Researcher: A tyrosine in a helix, beside a run of strands, marks the site on our target, competence protein ComGF from Bacillus subtilis. The binder is a nanobody, numbered sequentially along its chain.

The target sequence is: MLISGSLAAIIHLFLSRQQEHDGFTQQEWMISIEQMMNECKESQAVKTAEHGSVLICTNLSGQDIRFDIYHSMIRKRVDGKGHVPILDHITAMKADIENGVVLLKIESEDQKVYQTAFPVYSYLGGG

The starting binder, our first template, is: QLQLVESGGGLVQPGGSLRLSCEASGFTVSNYDMAWYRQAPGKQRELVAFISSGGGTNYADSVKGRFTISRDNAKNTVYLQMNSLRPEDTAIYYCAKFVFTSDWSYRTYWGKGTPVTVSS

Backbone model:
Amino acid sequence: MLISGSLAAIIHLFLSRQQEHDGFTQQEWMISIEQMMNECKESQAVKTAEHGSVLICTNLSGQDIRFDIYHSMIRKRVDGKGHVPILDHITAMKADIENGVVLLKIESEDQKVYQTAFPVYSYLGGG
Amino acid sequence: QLQLVESGGGLVQPGGSLRLSCEASGFTVSNYDMAWYRQAPGKQRELVAFISSGGGTNYADSVKGRFTISRDNAKNTVYLQMNSLRPEDTAIYYCAKFVFTSDWSYRTYWGKGTPVTVSS
Repeated sequence: MLISGSLAAIIHLFLSRQQEHDGFTQQEWMISIEQMMNECKESQAVKTAEHGSVLICTNLSGQDIRFDIYHSMIRKRVDGKGHVPILDHITAMKADIENGVVLLKIESEDQKVYQTAFPVYSYLGGG
Repeated sequence: QLQLVESGGGLVQPGGSLRLSCEASGFTVSNYDMAWYRQAPGKQRELVAFISSGGGTNYADSVKGRFTISRDNAKNTVYLQMNSLRPEDTAIYYCAKFVFTSDWSYRTYWGKGTPVTVSS
């Protein structure tokens, strides 16, 4: 497990260099989605702002966890503070919320589109 | 014409297994993000399992380790393998297709649902 994880990381680094600096790898995508999901899955409220370019999850402590685009990255802020990079090399993000699910579409700088959904167990949506 | 047809639901004892099928027509399942949702009486519809067009999967914590979403592109079908079923898994299970349009709006297409009852 540990050995295979280290080899996979080395292979991914090599492939990432071949894909140029203006994109991100599938591994970076999966890690980023896991980070966002872990922040939002047990939140007491989830909403979007700025026509879906901002995702806000209010955790059980009442803190607003904000994901938005800043200088070609998705960043996380907590209660308007901090700067935690989540995923670099993006040009667009659109989040929508449907029946307890965040639906997310990301465009990378290399013009590839990535789509996913992840659950959030509470939400304030009207639909 | 787009259709999603769920099947495989039924009555099963706790600890049992069921395999739900969602057969699609009018589109190719591997080109879209697909999901299984469920809705118990008096509750909101909730995500159970998700499979991206690229094959990545996600699960609700309540079913993780017990349910597996998969697809068979030759049969144009998405599956939900449900193991170690519990009474709280009792619900109507729905297949869903997500479509992001060129203007970055999305639409959700739903099947009719297949009922699952877990009861002794």

Modeller: Every structure and every change in binding here is computed, not measured. Each round edits the template, meaning the best design so far.

Researcher: What does F50→Y + W104→V + Y106→R do?

Modeller: It is predicted to weaken binding, so the template stays. Position 50 lies in CDR2 and the others in CDR3. Neither design can be placed reliably on the target, so contacts offer no explanation.

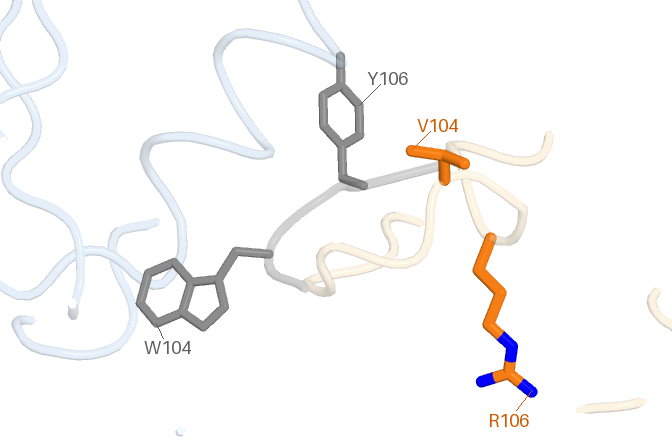
W104→V + Y106→R, old binder overlaid on the new pose, with old side chains gray, new ones orange and no target residue (blue in other close-ups) near enough to draw. Dashes in these pictures mark polar contacts in a single prediction; the text counts only contacts that most of the models share.

Researcher: And N58→Y + Y106→P?

Modeller: This pair is predicted to strengthen binding greatly and becomes the template. A defined pose emerges, with Y58 in CDR2 against the target's P119 and Y121, and P106 in CDR3 against its D96 and E98. An aromatic ring suits those neighboring rings, and proline may stiffen the loop, but this round cannot divide the credit.

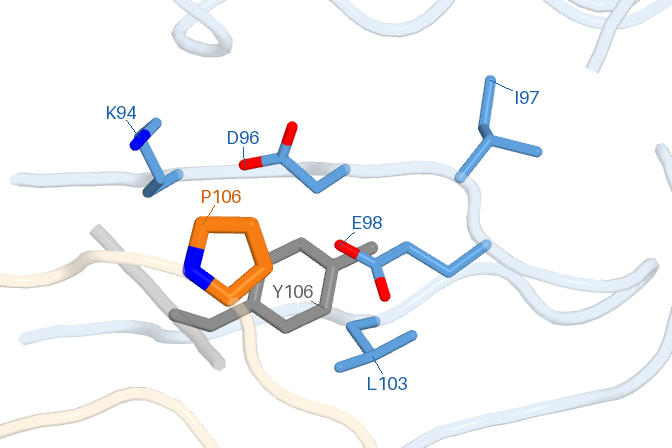
Y106→P with target residues K94, D96, E98 and L103.

Researcher: What about S53→G + V99→S + S105→N?

Modeller: The set is computed to be highly favorable, and all three edits carry forward. Binder positions 53 in CDR2 and 105 in CDR3 make no lasting contact before or after, and 99 only grazes the target's L103 and Q115. The effect seems indirect. In the framework, Y37 gains a hydrogen bond to the backbone of target E98 and L47 settles against target V101 and L124, while W110 leaves target N99.

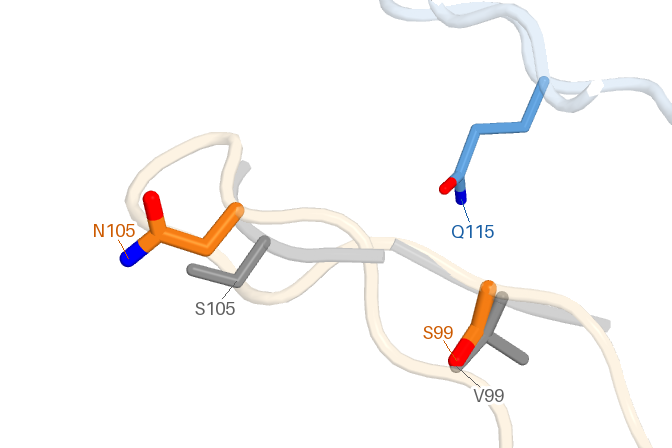
V99→S + S105→N with target residue Q115.

Researcher: How does Y59→V + T108→F fare?

Modeller: It is predicted to destabilize the complex severely and is dropped. In CDR2, V59 trades a faint touch on target L124 for a backbone hydrogen bond to Y121. In CDR3, F108 reaches beyond target E98 to N99 and L103. Despite these and other gains, the binder's Y37 loses its bond, and its L47 and F50 leave target V101, which may matter more.

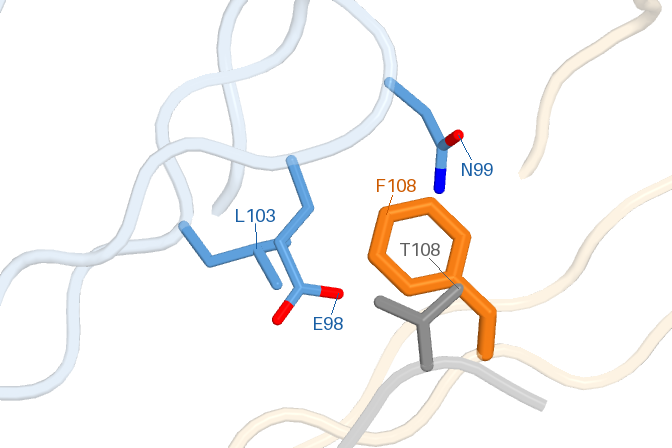
T108→F with target residues E98, N99 and L103.

Researcher: What happens with T101→S?

Modeller: It is predicted to be harmless but no better, so the template keeps threonine. This CDR3 residue bonds to target K105 through its backbone either way, which probably makes the methyl group dispensable. New contacts near the target's N-terminus bring no evident benefit.

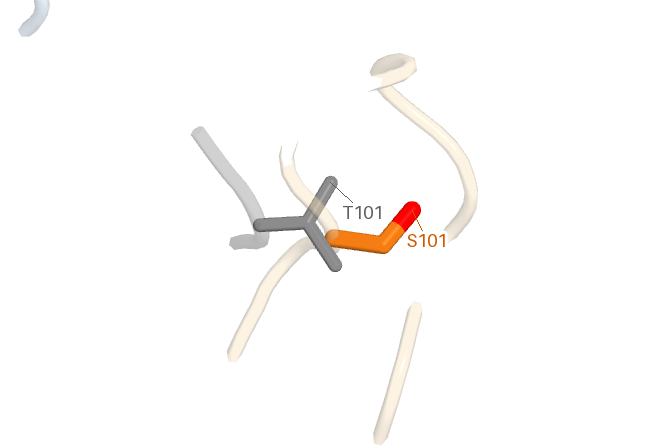
T101→S, old binder overlaid on the new pose, with no target residue near enough to draw.

Researcher: And D33→I + P106→Y?

Modeller: That is computed to be very unfavorable, leaving no dependable pose. In the template, D33 in CDR1 hydrogen-bonds to the backbone of target A117, and P106 rests on target D96. Isoleucine's side chain cannot make that bond and tyrosine lacks proline's rigidity, so either could be responsible.

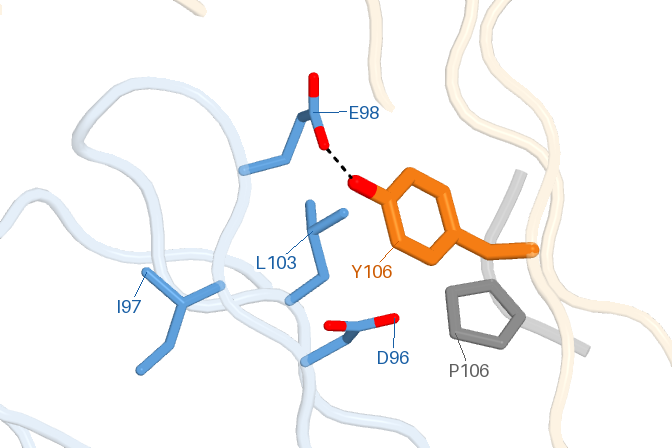
P106→Y with target residues D96, I97, E98 and L103.

Researcher: What comes of S99→V + T101→S?

Modeller: It is predicted to weaken binding sharply. Since T101→S alone is neutral, this points to the valine. Local contacts persist, yet the binder loses Y37's bond to target E98, L47's contact with target V101 and D61's backbone bond to target L124. Perhaps the smaller serine at 99 allows a loop shape that seats the framework better.

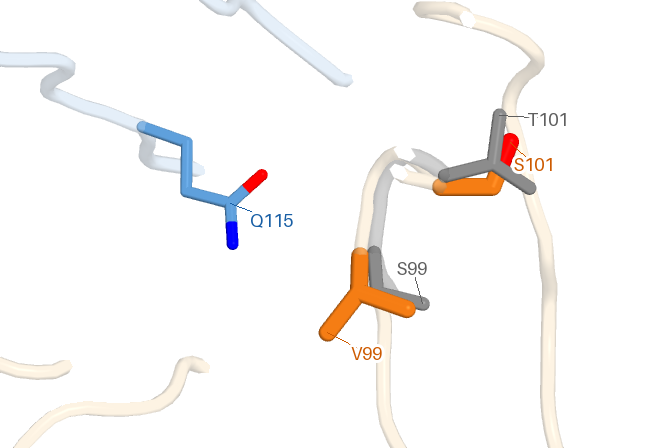
S99→V + T101→S with target residue Q115.

Researcher: How about D33→Y by itself?

Modeller: It is predicted to be very harmful. The tyrosine still touches target A117, but hydrogen-bonds to T116 instead of the A117 backbone. Contacts form elsewhere, while the binder's Y37, L47 and F50 lose theirs with target E98, V101 and F118, respectively. The ring may be too bulky to fit without shifting the interface.

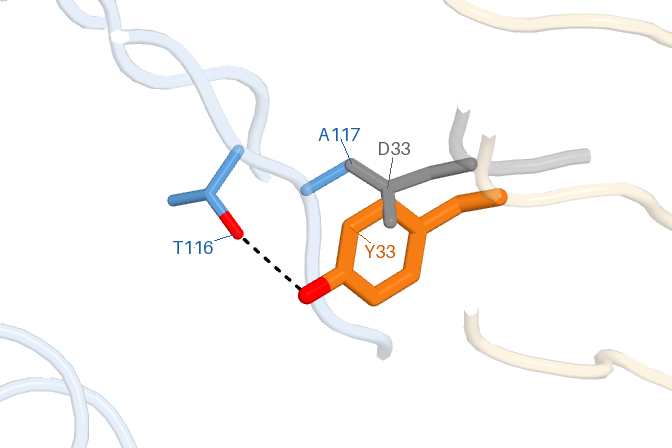
D33→Y with target residues T116 and A117.

Researcher: And D33→N + F50→I + F100→L?

Modeller: Together they are predicted to destabilize the complex greatly, and the pose becomes uncertain. The template's F50 covers target V101, A117, F118 and P119, while its F100 in CDR3 lies across target K94, L103, L104, K105 and Q115. Smaller aliphatic groups may not cover those surfaces as flat rings do, though the edit at 33 could contribute.

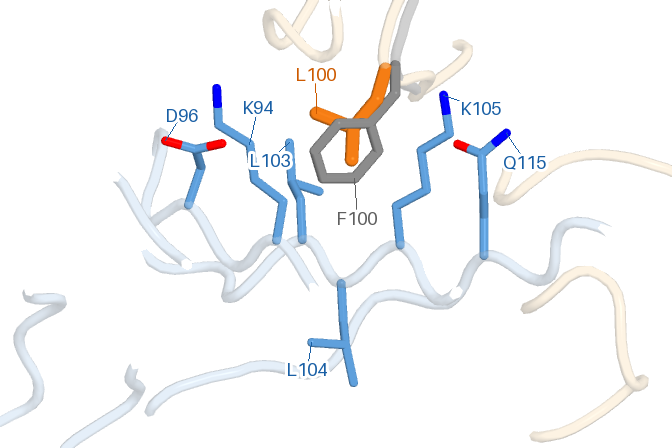
F100→L with target residues K94, L103, L104, K105 and Q115.

Researcher: What does D33→R + Y59→F + F98→V give?

Modeller: It is computed to be strongly unfavorable, with no trustworthy placement. The template's F98 in CDR3 sits on target E98, V101, L103 and A117, a largely hydrophobic patch that valine would probably underfill. Arginine at 33 also adds length and reverses the charge, whereas Y59 has little contact to lose. These effects cannot be separated.

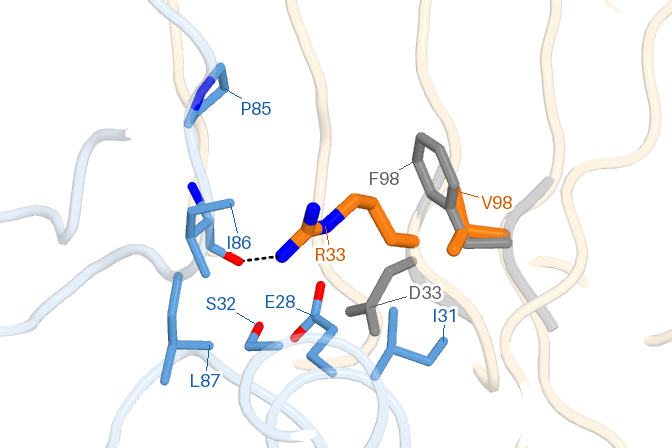
D33→R + F98→V, old binder overlaid on the new pose, with target residues E28, I31, S32, P85, I86 and L87.

Researcher: What about D33→S + W104→N?

Modeller: This is predicted to weaken binding substantially. Serine keeps the bond to target A117. The template's W104 spans target A92, M93, K94, K105, I106 and E107, whereas asparagine only touches K94 and hydrogen-bonds to K105. Framework contacts rearrange too. Losing the broad indole ring is the likelier cause, although it is not isolated.

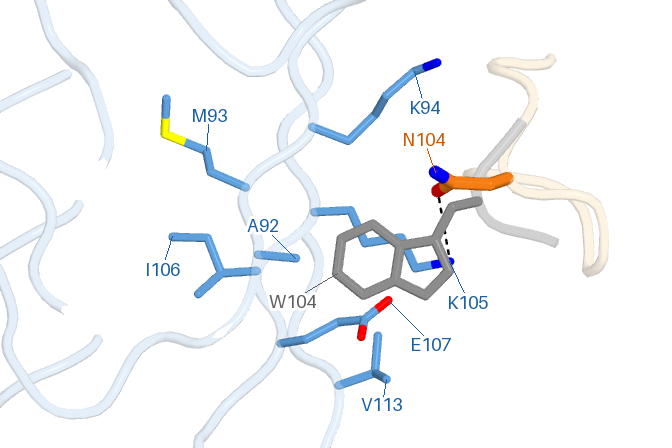
W104→N with target residues A92, M93, K94, K105, I106 and E107.

Researcher: And F50→D + Y58→M?

Modeller: The pair is predicted to be highly harmful, and the binder adopts a different pose. D50 abandons the hydrophobic patch for a salt bridge with target K41 and a hydrogen bond to Y121. M58 leaves target P119 and lies against N38, K41, E42 and Y121. The new polar bonds apparently cannot repay the lost aromatic packing.

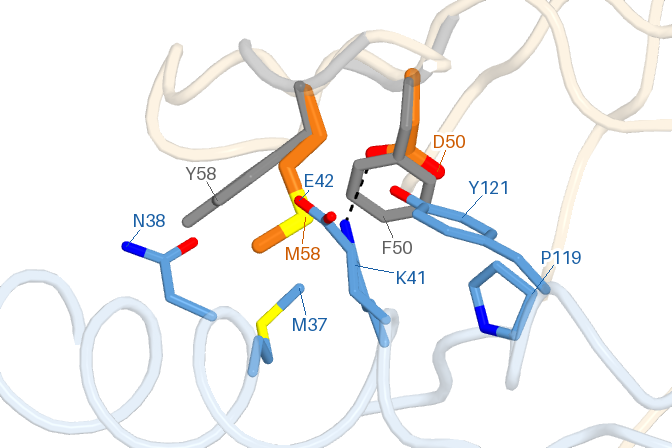
F50→D + Y58→M, old binder overlaid on the new pose, with target residues N38, K41, E42, P119 and Y121.

Researcher: How does F100→E + W104→D do?

Modeller: It is predicted to destabilize the complex badly, and no clear pose remains. Both original rings touch the target's K94 and K105, so acids might look complementary. But lysine also has a long hydrocarbon stem, and packing against it may be what counts here.

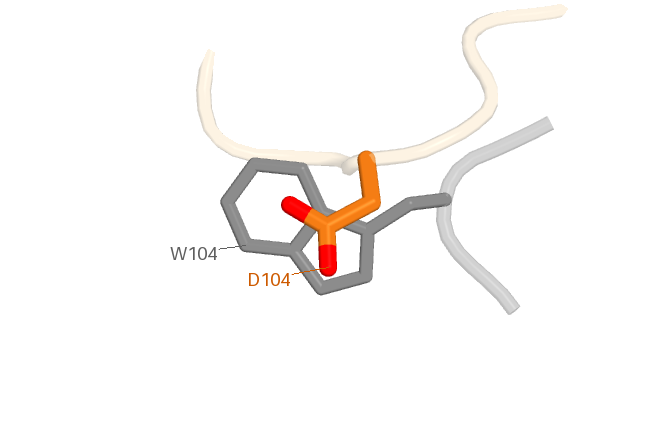
W104→D, old binder overlaid on the new pose, with no target residue near enough to draw.

Researcher: What does M34→I do?

Modeller: It is predicted to be slightly helpful and joins the template. Neither residue at this CDR1 position has a persistent contact with the target, so the interface does not explain the small gain.

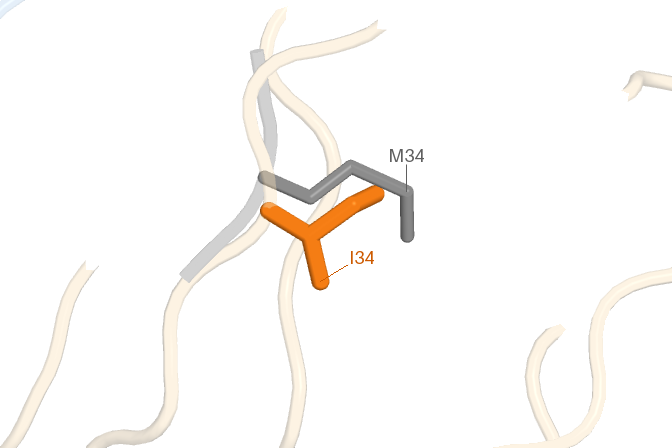
M34→I, with no target residue near enough to draw.

Researcher: And S99→M + W104→E + P106→Y?

Modeller: That combination is computed to be very unfavorable, and the binder has no settled position. It enlarges residue 99, removes the tryptophan lying across the target's strands and replaces the proline on target D96. Any of these could contribute.

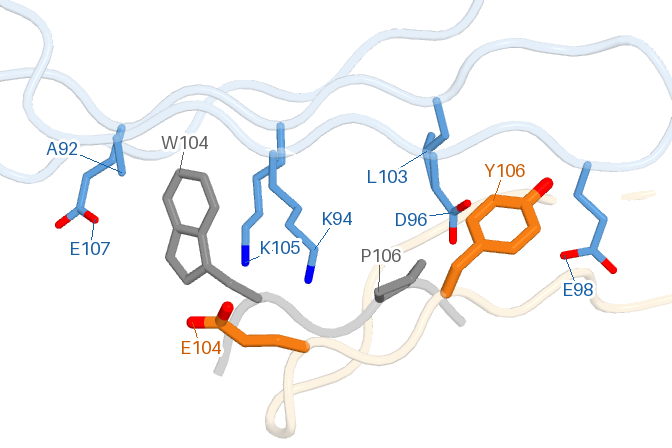
W104→E + P106→Y with target residues K94, D96, E98, K105 and E107.

Researcher: What happens with Y58→L + F100→D?

Modeller: It is predicted to weaken binding greatly, leaving the pose unresolved. In the current template, Y58 hydrogen-bonds to target K41 as well as resting on P119 and Y121. Leucine offers neither hydroxyl nor ring, and aspartate at 100 would put a charge beside target L103. Both are plausible costs.

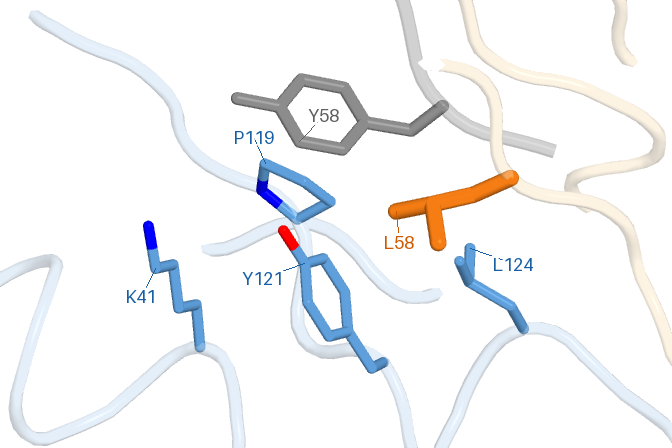
Y58→L with target residues K41, P119, Y121 and L124.

Researcher: How about P106→E alone?

Modeller: It is predicted to be severely harmful, with no reliable pose. This isolates the binder's P106, which otherwise touches target D96. Repulsion from that aspartate may play a part, but the tyrosine variants also fare poorly, so a lost backbone constraint is the more general inference.

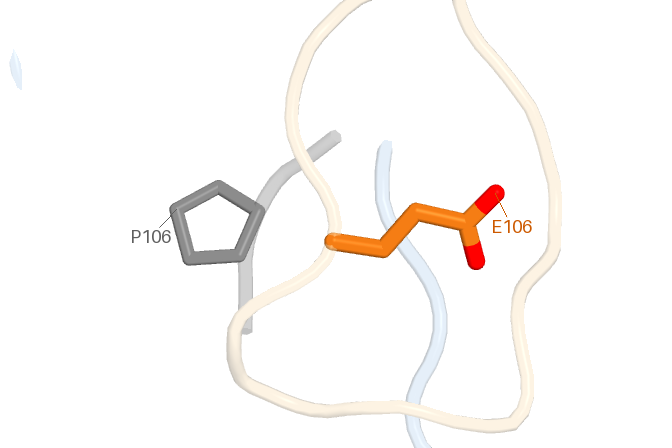
P106→E, old binder overlaid on the new pose, with no target residue near enough to draw.

Researcher: And F98→R + P106→Y + T108→R?

Modeller: These are predicted to destabilize the complex heavily, and no convincing placement appears. The template's F98 and T108 both touch target E98, so arginines could in principle pair with it. Any such attraction seems insufficient when the phenyl ring and the proline go too.

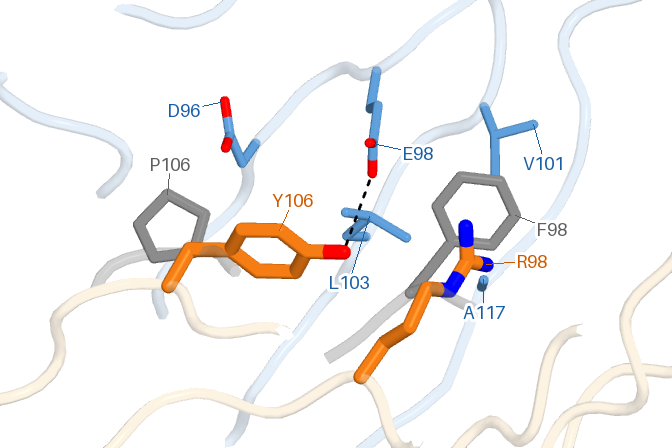
F98→R + P106→Y with target residues D96, E98, V101, L103 and A117.

Researcher: What about D33→S + W104→D + P106→I?

Modeller: The set is computed to be strongly unfavorable, again without a defined pose. Serine at 33 can keep its bond to target A117, as it does alongside W104→N. Suspicion therefore falls more on the lost tryptophan packing and proline constraint, without singling out either.

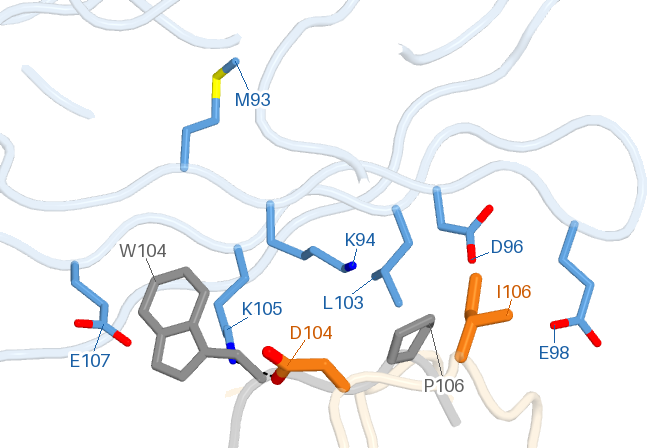
W104→D + P106→I with target residues K94, D96, E98, K105 and E107.

Researcher: Which design ranks highest overall?

Modeller: The one carrying M34→I + S53→G + N58→Y + V99→S + S105→N + Y106→P. It is predicted to bind far better than the start, with moderate confidence in its interface.

Its sequence is: QLQLVESGGGLVQPGGSLRLSCEASGFTVSNYDIAWYRQAPGKQRELVAFISGGGGTYYADSVKGRFTISRDNAKNTVYLQMNSLRPEDTAIYYCAKFSFTSDWNPRTYWGKGTPVTVSS

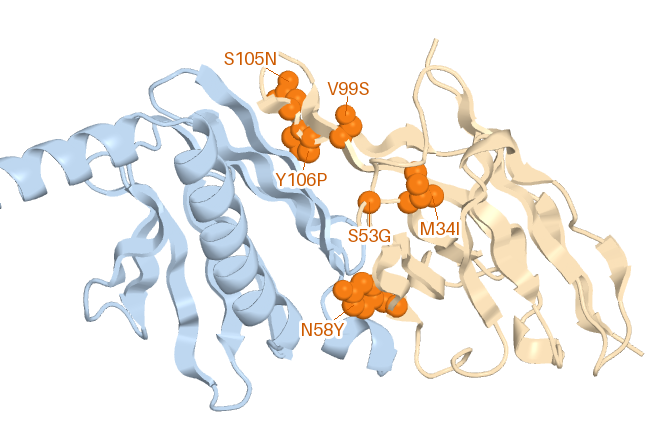
The whole final complex, target pale blue and binder pale orange, with side chains that differ from the start as orange spheres.

Researcher: So what does this target want from a binder?

Modeller: The predictions favor broad aromatic coverage of its strands: binder F50 and F98 around target V101 and A117, binder F100 and W104 along target K94 and K105, and binder Y58 against target P119 and Y121. That evidence comes from contacts and combined edits, so each ring's share is uncertain.

Support is more direct for the binder's proline at 106, small serine at 99 and compact aspartate at 33, which bonds to the target's backbone. Its position 101 accepts threonine or serine, and isoleucine is marginally preferred at 34. The framework's Y37, L47 and D61 complete the interface.

The predictions disfavor exchanging the rings for smaller or charged side chains, adding bulk at 33 or 99, replacing the proline, and gaining new contacts at the expense of those the framework makes with target E98 and V101.